# Fitting a nanobody to a hydrophobic patch with a charged rim

A greasy patch ringed by charges poses two problems: a binder must cover the nonpolar surface while leaving the polar groups with partners or water. Such a site lay on this target, a putative PIN-family toxin from a Sphaerochaeta toxin-antitoxin system.

Target sequence: MRRLFVVIDTNVLVSAMIKYDSNPGQVIEFAFKGEFIPVLNEQIVSEYKEVLARPKFKLTEELISFIIDGIVDKAVMIEAEEIKIDMPDPKDVVFYAVTMEAKKLTDTYLVTGNLKHFPSRSFIVTPKQLLEVLSLRR

Starting nanobody: QVQLQESGGGLVQPGGSLRLSCAASGSTSFIIFMGWYRQAPGKQRELVAAIFGDSLTLYADSVKGRFTISRDNAKNTVYLQMNSLKPEDTAVYYCTALVSPSGEYYWGQGTQVTVSS

Predicted complex (target, then binder):
Amino acid sequence: MRRLFVVIDTNVLVSAMIKYDSNPGQVIEFAFKGEFIPVLNEQIVSEYKEVLARPKFKLTEELISFIIDGIVDKAVMIEAEEIKIDMPDPKDVVFYAVTMEAKKLTDTYLVTGNLKHFPSRSFIVTPKQLLEVLSLRR
Amino acid sequence: QVQLQESGGGLVQPGGSLRLSCAASGSTSFIIFMGWYRQAPGKQRELVAAIFGDSLTLYADSVKGRFTISRDNAKNTVYLQMNSLKPEDTAVYYCTALVSPSGEYYWGQGTQVTVSS
């Protein structure tokens, strides 16, 4: 069975760090387990590193690297051209752009904790919705 | 609040094996990270192995292939299987747990592992 590509909005990682026993935490756990193929670029990885470095998480550089490597080891790196699209938060454009590039290759979802930041699309879903999609593909 | 109890340390010859255990009790549902650090005399405490979330296992390069971290089904106990022990593995081994969202680290008292002829 061909595994899904999933672009993970940074807020999902942040929510997982705040409470891992949660739908966002389960999405991150599935990324570690290889239940889907995360899709990244250098900007997204850099943003993940930045949020994990927030003082409140008390993570050492070593632990941050281990978490990032856990996602990257299962991931594919896809660069996308900047898309000119009007979004409430311009920083979200990279997630949408990488998603659109990845969709040229195979079924791809963008998972986010805040759907209002993105266009309404059937492939842009919440963590709960992604987990439902994954359970149906078993 | 989390309490950690280590066990399983001791004296072993080079090439031998030991299994360390760390049982967590208290508010364990918020633990996002459990692992083992070690500290040899005159050296800084270093990460040996850890589990983040449910399944992401991490190993220091110096122990890859020789040590295995695992946990029980209840996820309250982690184990460190230590094979092919070397004198360089001699240290006090500390269990640790990181609790979210507070970002608090909890530490066990440590268990001595000595590898000598």

Numbering runs sequentially along each chain, not by an antibody scheme. Initially, the binder's CDR2 loop covered target M17, F32, F66 and I67, beside the charged E29 and K33, with CDR1 and CDR3 also making contact. Each round applied swaps to the best design so far. All structures and outcomes came from computation, not experiment.

## Round 1: F33Y + L58K

Binder F33 rested on target L63, and binder L58 on target F66. With these swaps, the nanobody was predicted to bind better, and both were kept.

Y33 reached target F66 as well as L63, while the new lysine still touched F66. Both side chains may suit a patch edge by combining a nonpolar body with a polar tip, though neither was tested alone.

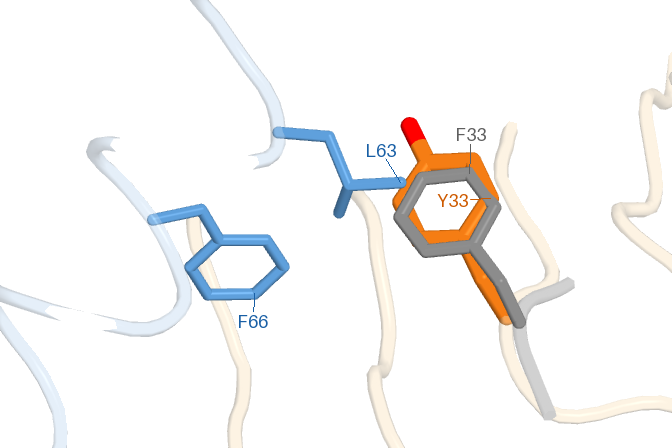
F33Y beside target L63 and F66, with the old side chain gray, the new one orange and target residues blue. Here and below, any dashes link polar atoms that lie close in one sampled model; only those that persist from model to model count as bonds in the text.

## Round 2: F30G + D54P + P101R

Binder F30 touched target Y20 and D21, D54 made a backbone hydrogen bond to target E29, and P101 lay on target I18. The computed effect was strongly unfavorable, and the swaps were dropped.

G30 lost steady contact, R101 only grazed the target, and binder S55 lost its backbone bond to E29. Proline lacks an amide hydrogen, which probably explained the loss of that bond at 54.

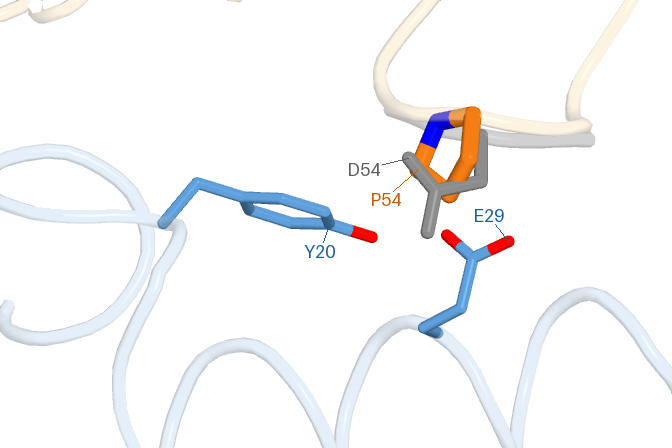
D54P with target Y20 and E29.

## Round 3: Y33L + Y105V

Binder Y33 covered target L63 and F66, while Y105 skimmed target K58, L59, T60 and L63. The swaps made little difference to modelled complex formation and were not kept.

L33 retained F66, and V105 made no lasting contact. Neither aromatic ring seemed essential.

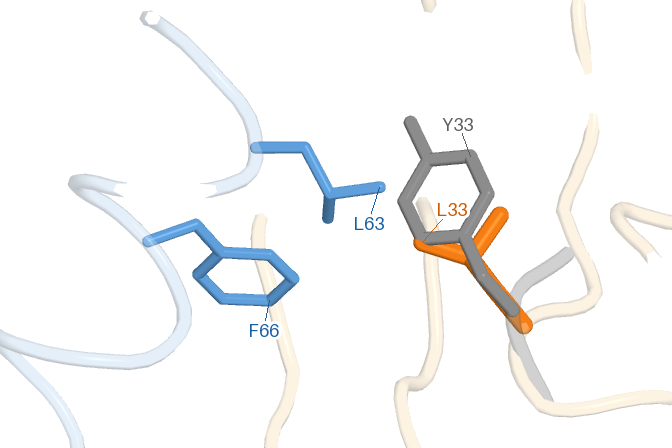
Y33L with target L63 and F66.

## Round 4: I32M + F52M + G53Y

Binder I32 touched target M17 and Y20, F52 nestled among target M17, F32, L63, F66 and I67, and G53 brushed target Y20 and E29. The variant was predicted to bind worse and was set aside.

M32 kept the old contacts and Y53 met E29, but M52 gave up M17, L63 and I67 while gaining Y20. A flexible methionine may have filled this space less well than a ring.

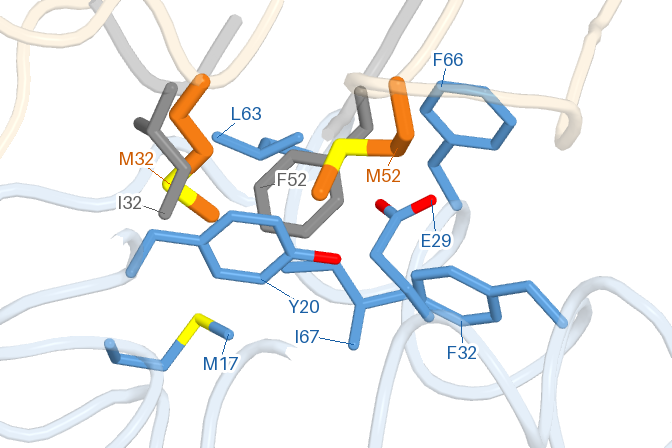
F52M and I32M with target M17, Y20, E29, F32, L63, F66 and I67.

## Round 5: F52L + S55P

Binder F52 occupied the hydrophobic center, while S55 touched target K33 and hydrogen-bonded to target E29 through both backbone and side chain. The predicted effect was very unfavorable, and the pair was discarded.

No reliable binding arrangement emerged, so contacts could not explain the result. Losing both a ring and a backbone donor was a plausible cause.

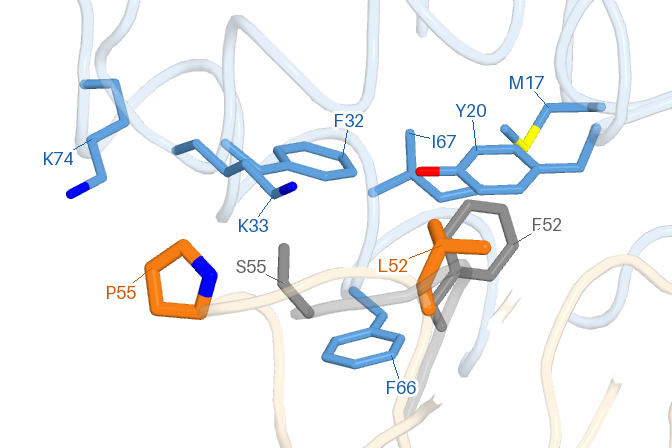
F52L and S55P with target M17, Y20, F32, K33, F66, I67 and K74.

## Round 6: Y33F + S100A + P101L

Binder Y33 lay on target L63 and F66, S100 hydrogen-bonded to the backbone of target M17 and I18, and P101 touched I18. The modelled consequence was a loss of affinity, so nothing was kept.

F33 and L101 preserved their predecessors' contacts, but A100 had no hydroxyl for bonding. That may have been the cost, together with lost packing at binder F30 and I32.

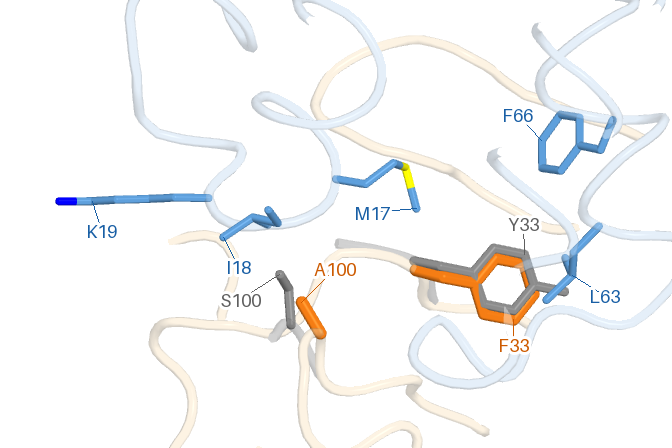
Y33F and S100A with target M17, I18, K19, L63 and F66.

## Round 7: I51D + K58R + P101E

Binder I51 had no stable target contact, binder K58 touched target F66, and P101 touched target I18. The nanobody was expected to bind far worse, and the swaps were rejected.

R58 gained a salt bridge to target D69, but D51 and E101 only brushed the target. The bridge perhaps could not repay weaker packing on I18 and a charge at 51, a position that usually faces a nanobody's core.

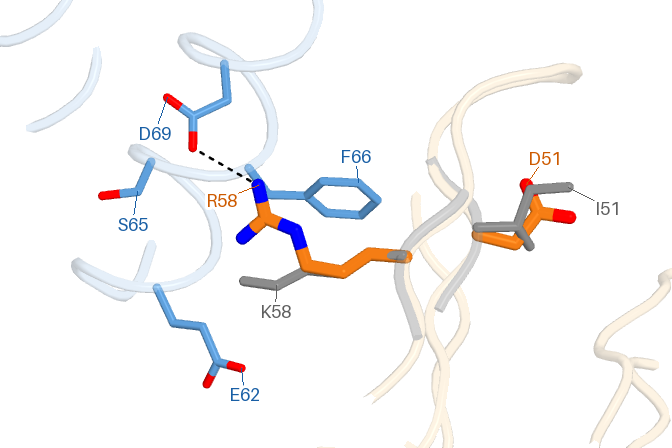
K58R and I51D with target E62, S65, F66 and D69.

## Round 8: I51L + G53T + L98N

Binder I51 lacked a steady partner, G53 grazed target Y20 and E29, and L98 grazed target L59 and L63. The computed effect was unfavorable, and the set was dropped.

L51 and N98 made only faint contact. T53 met Y20 and hydrogen-bonded to E29, but binder D54 lost its backbone bond there, suggesting that a side chain at 53 disturbed the loop.

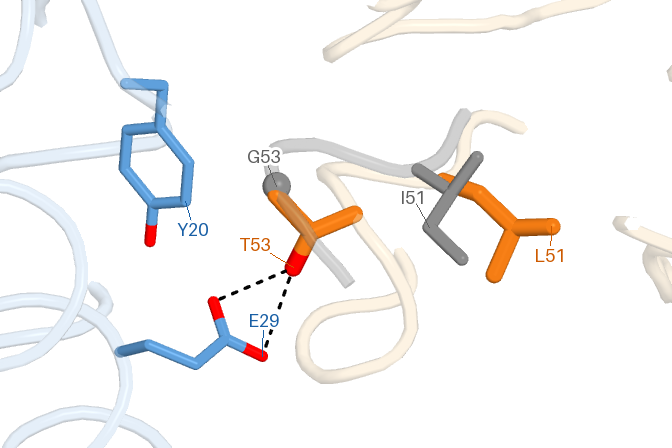
G53T and I51L with target Y20 and E29.

## Round 9: S55A + S102G + Y105A

Binder S55 bonded to target E29 and touched K33, while S102 and Y105 lay lightly against the stretch around target K58. The swaps brought a gain in predicted binding, and all were carried forward.

A55 lost the hydroxyl bond but kept the backbone one and added target F32. Binder L56 reached target I67, and D54 formed a salt bridge with K33. G102 and A105 made little or no contact. A closer CDR2 fit may have helped, though trimming CDR3 could have too.

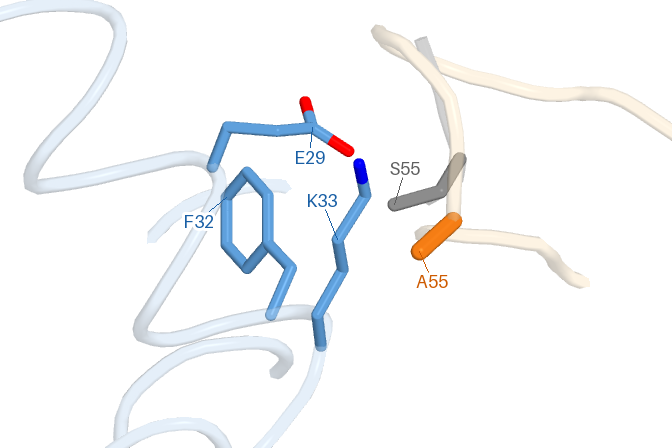
S55A with target E29, F32 and K33.

## Round 10: F52Y + G53Y + L56F

Binder F52 filled the patch center, G53 sat near target Y20 and E29, and L56 covered target F32, F66, I67 and G70. With these swaps, modelled binding was much weaker, and none was kept.

The nanobody could not be placed with confidence. Enlarging all these residues may have overcrowded the loop, but no contacts were available to confirm it.

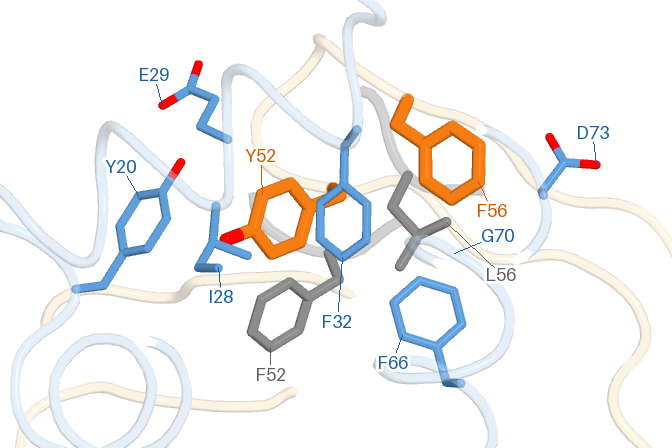
F52Y and L56F with target Y20, I28, E29, F32, F66, G70 and D73.

## Round 11: I32V + D54N + L98A

Binder I32 touched target Y20, D54 lay against target E29 and K33, and L98 skimmed target L63. The predicted effect was roughly neutral, so the best design so far stood.

V32 kept Y20, N54 kept the backbone bond to E29, and A98 lost contact. Binder Y37 also lost a hydrogen bond to target E62. Relief from repulsion with E29 may have been offset by these losses and that of the K33 salt bridge.

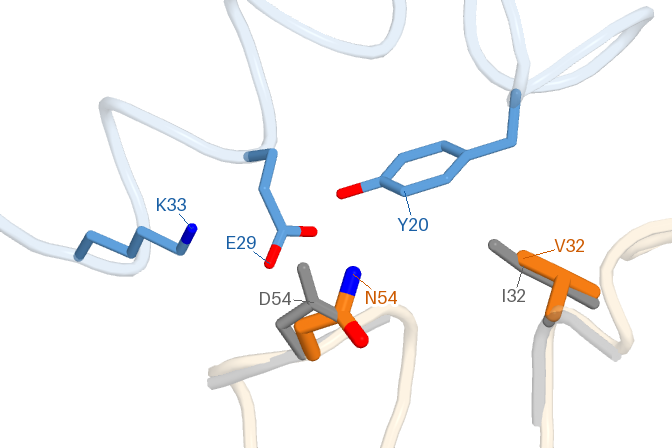
D54N and I32V with target Y20, E29 and K33.

## Round 12: A50V + A55D

Binder A50 sat against target F66, and A55 against target F32 and K33, its backbone bonded to E29. Computed affinity fell steeply, and both swaps were discarded.

The complex was too uncertain to interpret. Valine might have crowded F66, or aspartate might have repelled E29.

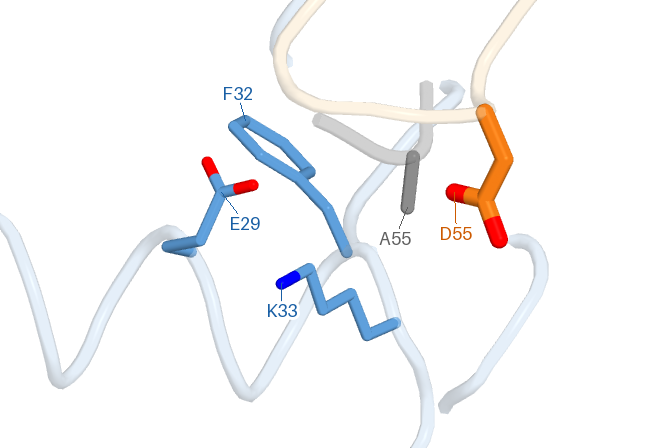
A55D with target E29, F32 and K33.

## Round 13: I51Y + A55L + G102R

Binder I51 grazed target F66, A55 met target E29, F32 and K33, and G102 brushed target F57, K58 and L59. This variant was predicted to bind far worse and was dropped.

R102 packed against target I18, F57 and L59, while Y51 remained marginal. However, L55 lost F32 and binder L56 lost target I67, so extra bulk had possibly unsettled CDR2.

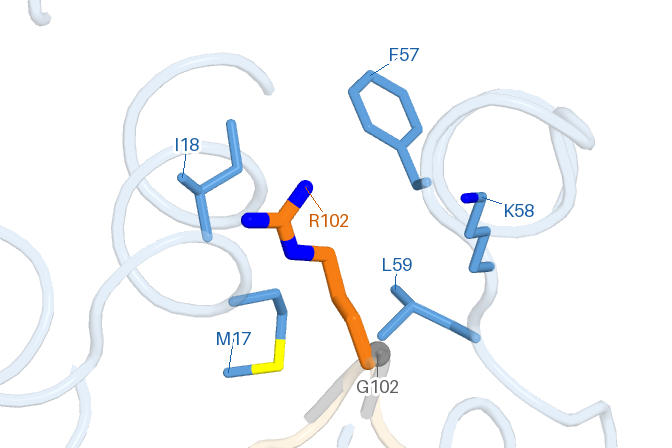
G102R with target M17, I18, F57, K58 and L59.

## Round 14: D54E + L98P

Binder D54 bonded to target E29 through its backbone and paired with K33, while L98 scarcely reached target L63. The modelled effect was strongly unfavorable, and neither swap was retained.

E54 reproduced the aspartate's contacts, P98 made no steady ones, and binder Y37, L56 and P101 each lost an interaction. Proline distorting the base of CDR3 seemed the likelier cause.

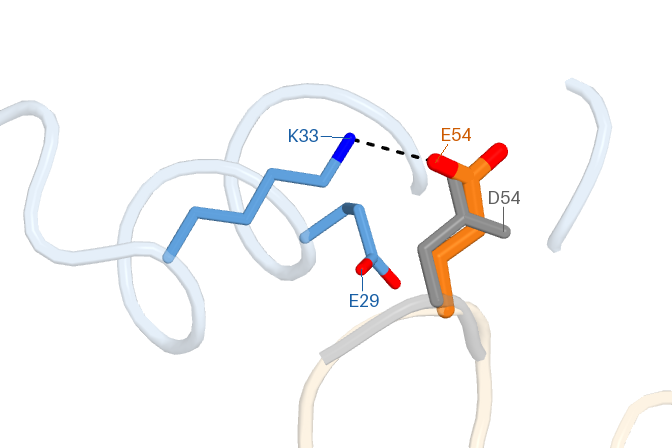
D54E with target E29 and K33.

## Round 15: S29G + I32V + D54N

Binder S29 had no regular partner, I32 touched target Y20, and D54 lay against target E29 and K33. Predicted binding improved, and all the swaps were kept.

V32 and N54 behaved as in round 11, and G29 stayed off the target. This time binder L98 remained and the Y37 bond survived. Removing the repulsion may therefore have paid off, or glycine may have eased CDR1; the contacts could not settle which.

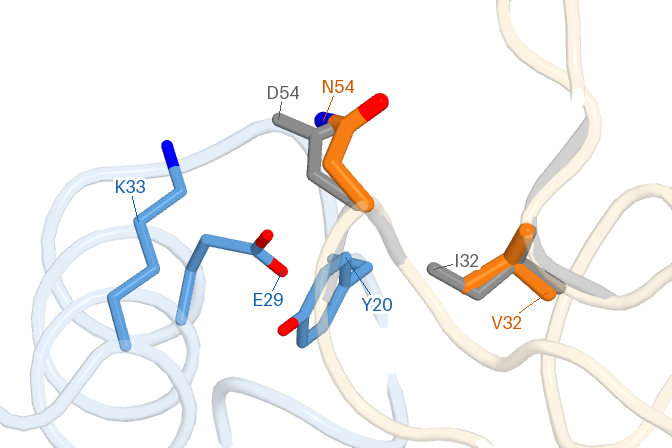
D54N and I32V with target Y20, E29 and K33.

## Round 16: N54P + A55P + L56I

Binder N54 and A55 both made backbone bonds to target E29, and L56 spread over the hydrophobic patch. With these swaps, binding was expected to be far weaker, and they were rejected.

No dependable complex was obtained. The prolines presumably removed the amide hydrogens that had held E29, leaving isoleucine's own effect unknown.

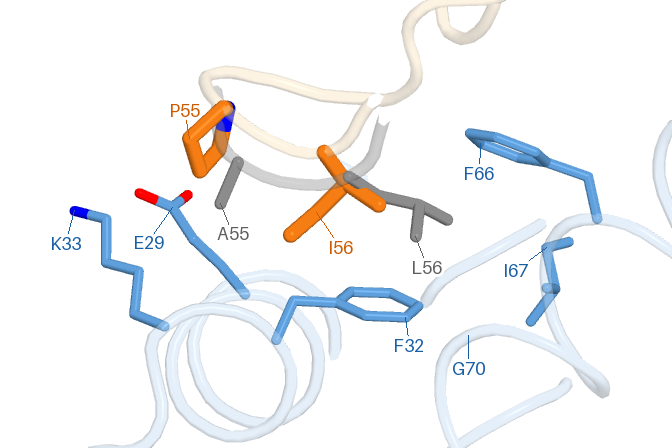
L56I and A55P with target E29, F32, K33, F66, I67 and G70.

## Round 17: N54E + A55S + V99R

Binder N54 and A55 held target E29, while V99 made no consistent contact. The computed effect was about nil, and the best design so far remained.

E54 gained a salt bridge to target K33 but put its charge near E29. S55 traded packing on target F32 for another bond to E29, and R99 found no partner. These exchanges plausibly canceled out.

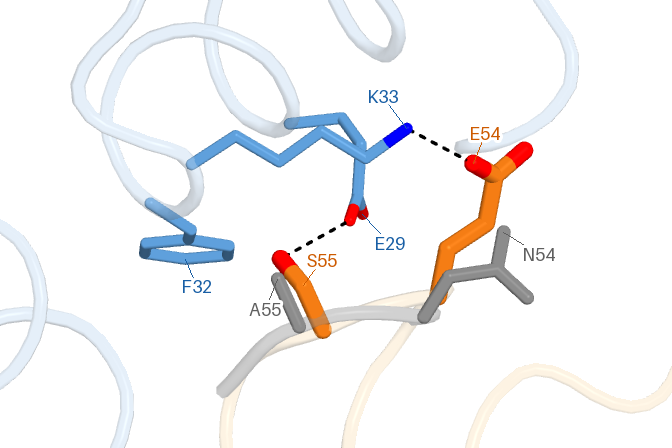
A55S and N54E with target E29, F32 and K33.

## Round 18: A50P + A55R + L98Y

Binder A50 touched target F66, A55 met target E29, F32 and K33, and L98 grazed target L63. The consequence was a large loss of predicted affinity, and the swaps were dropped.

The nanobody shifted on the target. P50 kept F66 and Y98 reached target F57 and L59, but R55 lost the E29 bond and brought positive charge beside K33. Repulsion, bulk and backbone strain could all have contributed.

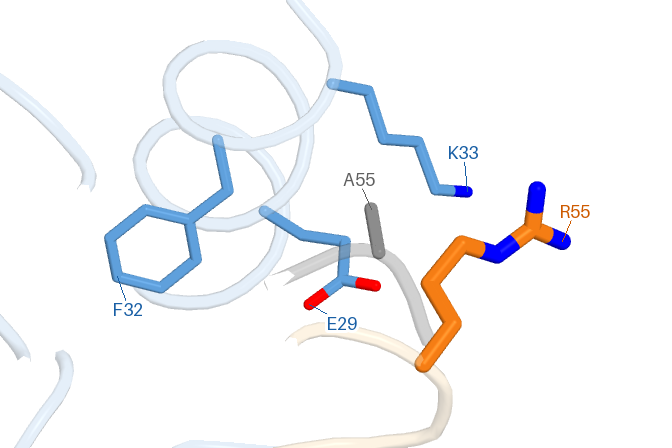
A55R with target E29, F32 and K33.

## S29G + I32V + F33Y + D54N + S55A + L58K + S102G + Y105A

The best design overall combined the swaps of rounds 1, 9 and 15. It was predicted to bind far better than the start, through a confidently modelled interface.

Final sequence: QVQLQESGGGLVQPGGSLRLSCAASGSTGFIVYMGWYRQAPGKQRELVAAIFGNALTKYADSVKGRFTISRDNAKNTVYLQMNSLKPEDTAVYYCTALVSPGGEAYWGQGTQVTVSS

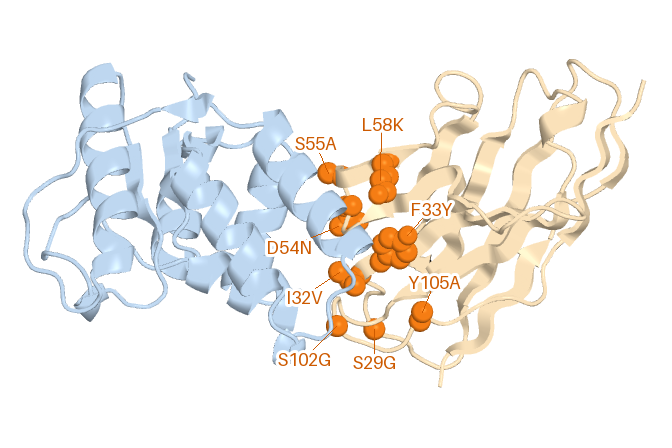
The final complex, with the target pale blue, the binder pale orange and side chains that differ from the start as orange spheres.

## What this target wanted from a binder

The predictions favored an interface carried by CDR2. Binder F52 and L56 covered the hydrophobic surface around target F32, F66 and I67, while the backbone at 54 and 55 bonded to target E29. The preferred loop had small residues at 50, 53 and 55 and asparagine at 54, although acidic side chains were tolerated at 54.

Around this core, the favored design placed binder Y33 and K58 on target F66, V32 on target Y20 and P101 on target M17, with Y37 bonded to target E62. Positions 102 and 105 could be small.

Because swaps came in groups, individual blame remained an inference. Still, the predictions disfavored designs that replaced F52 or P101, enlarged 50 or 53, put bulk or charge at 55, or introduced proline at 54, 55 or 98. New contacts at the rim did not rescue designs that disturbed the central packing or the backbone hold on target E29.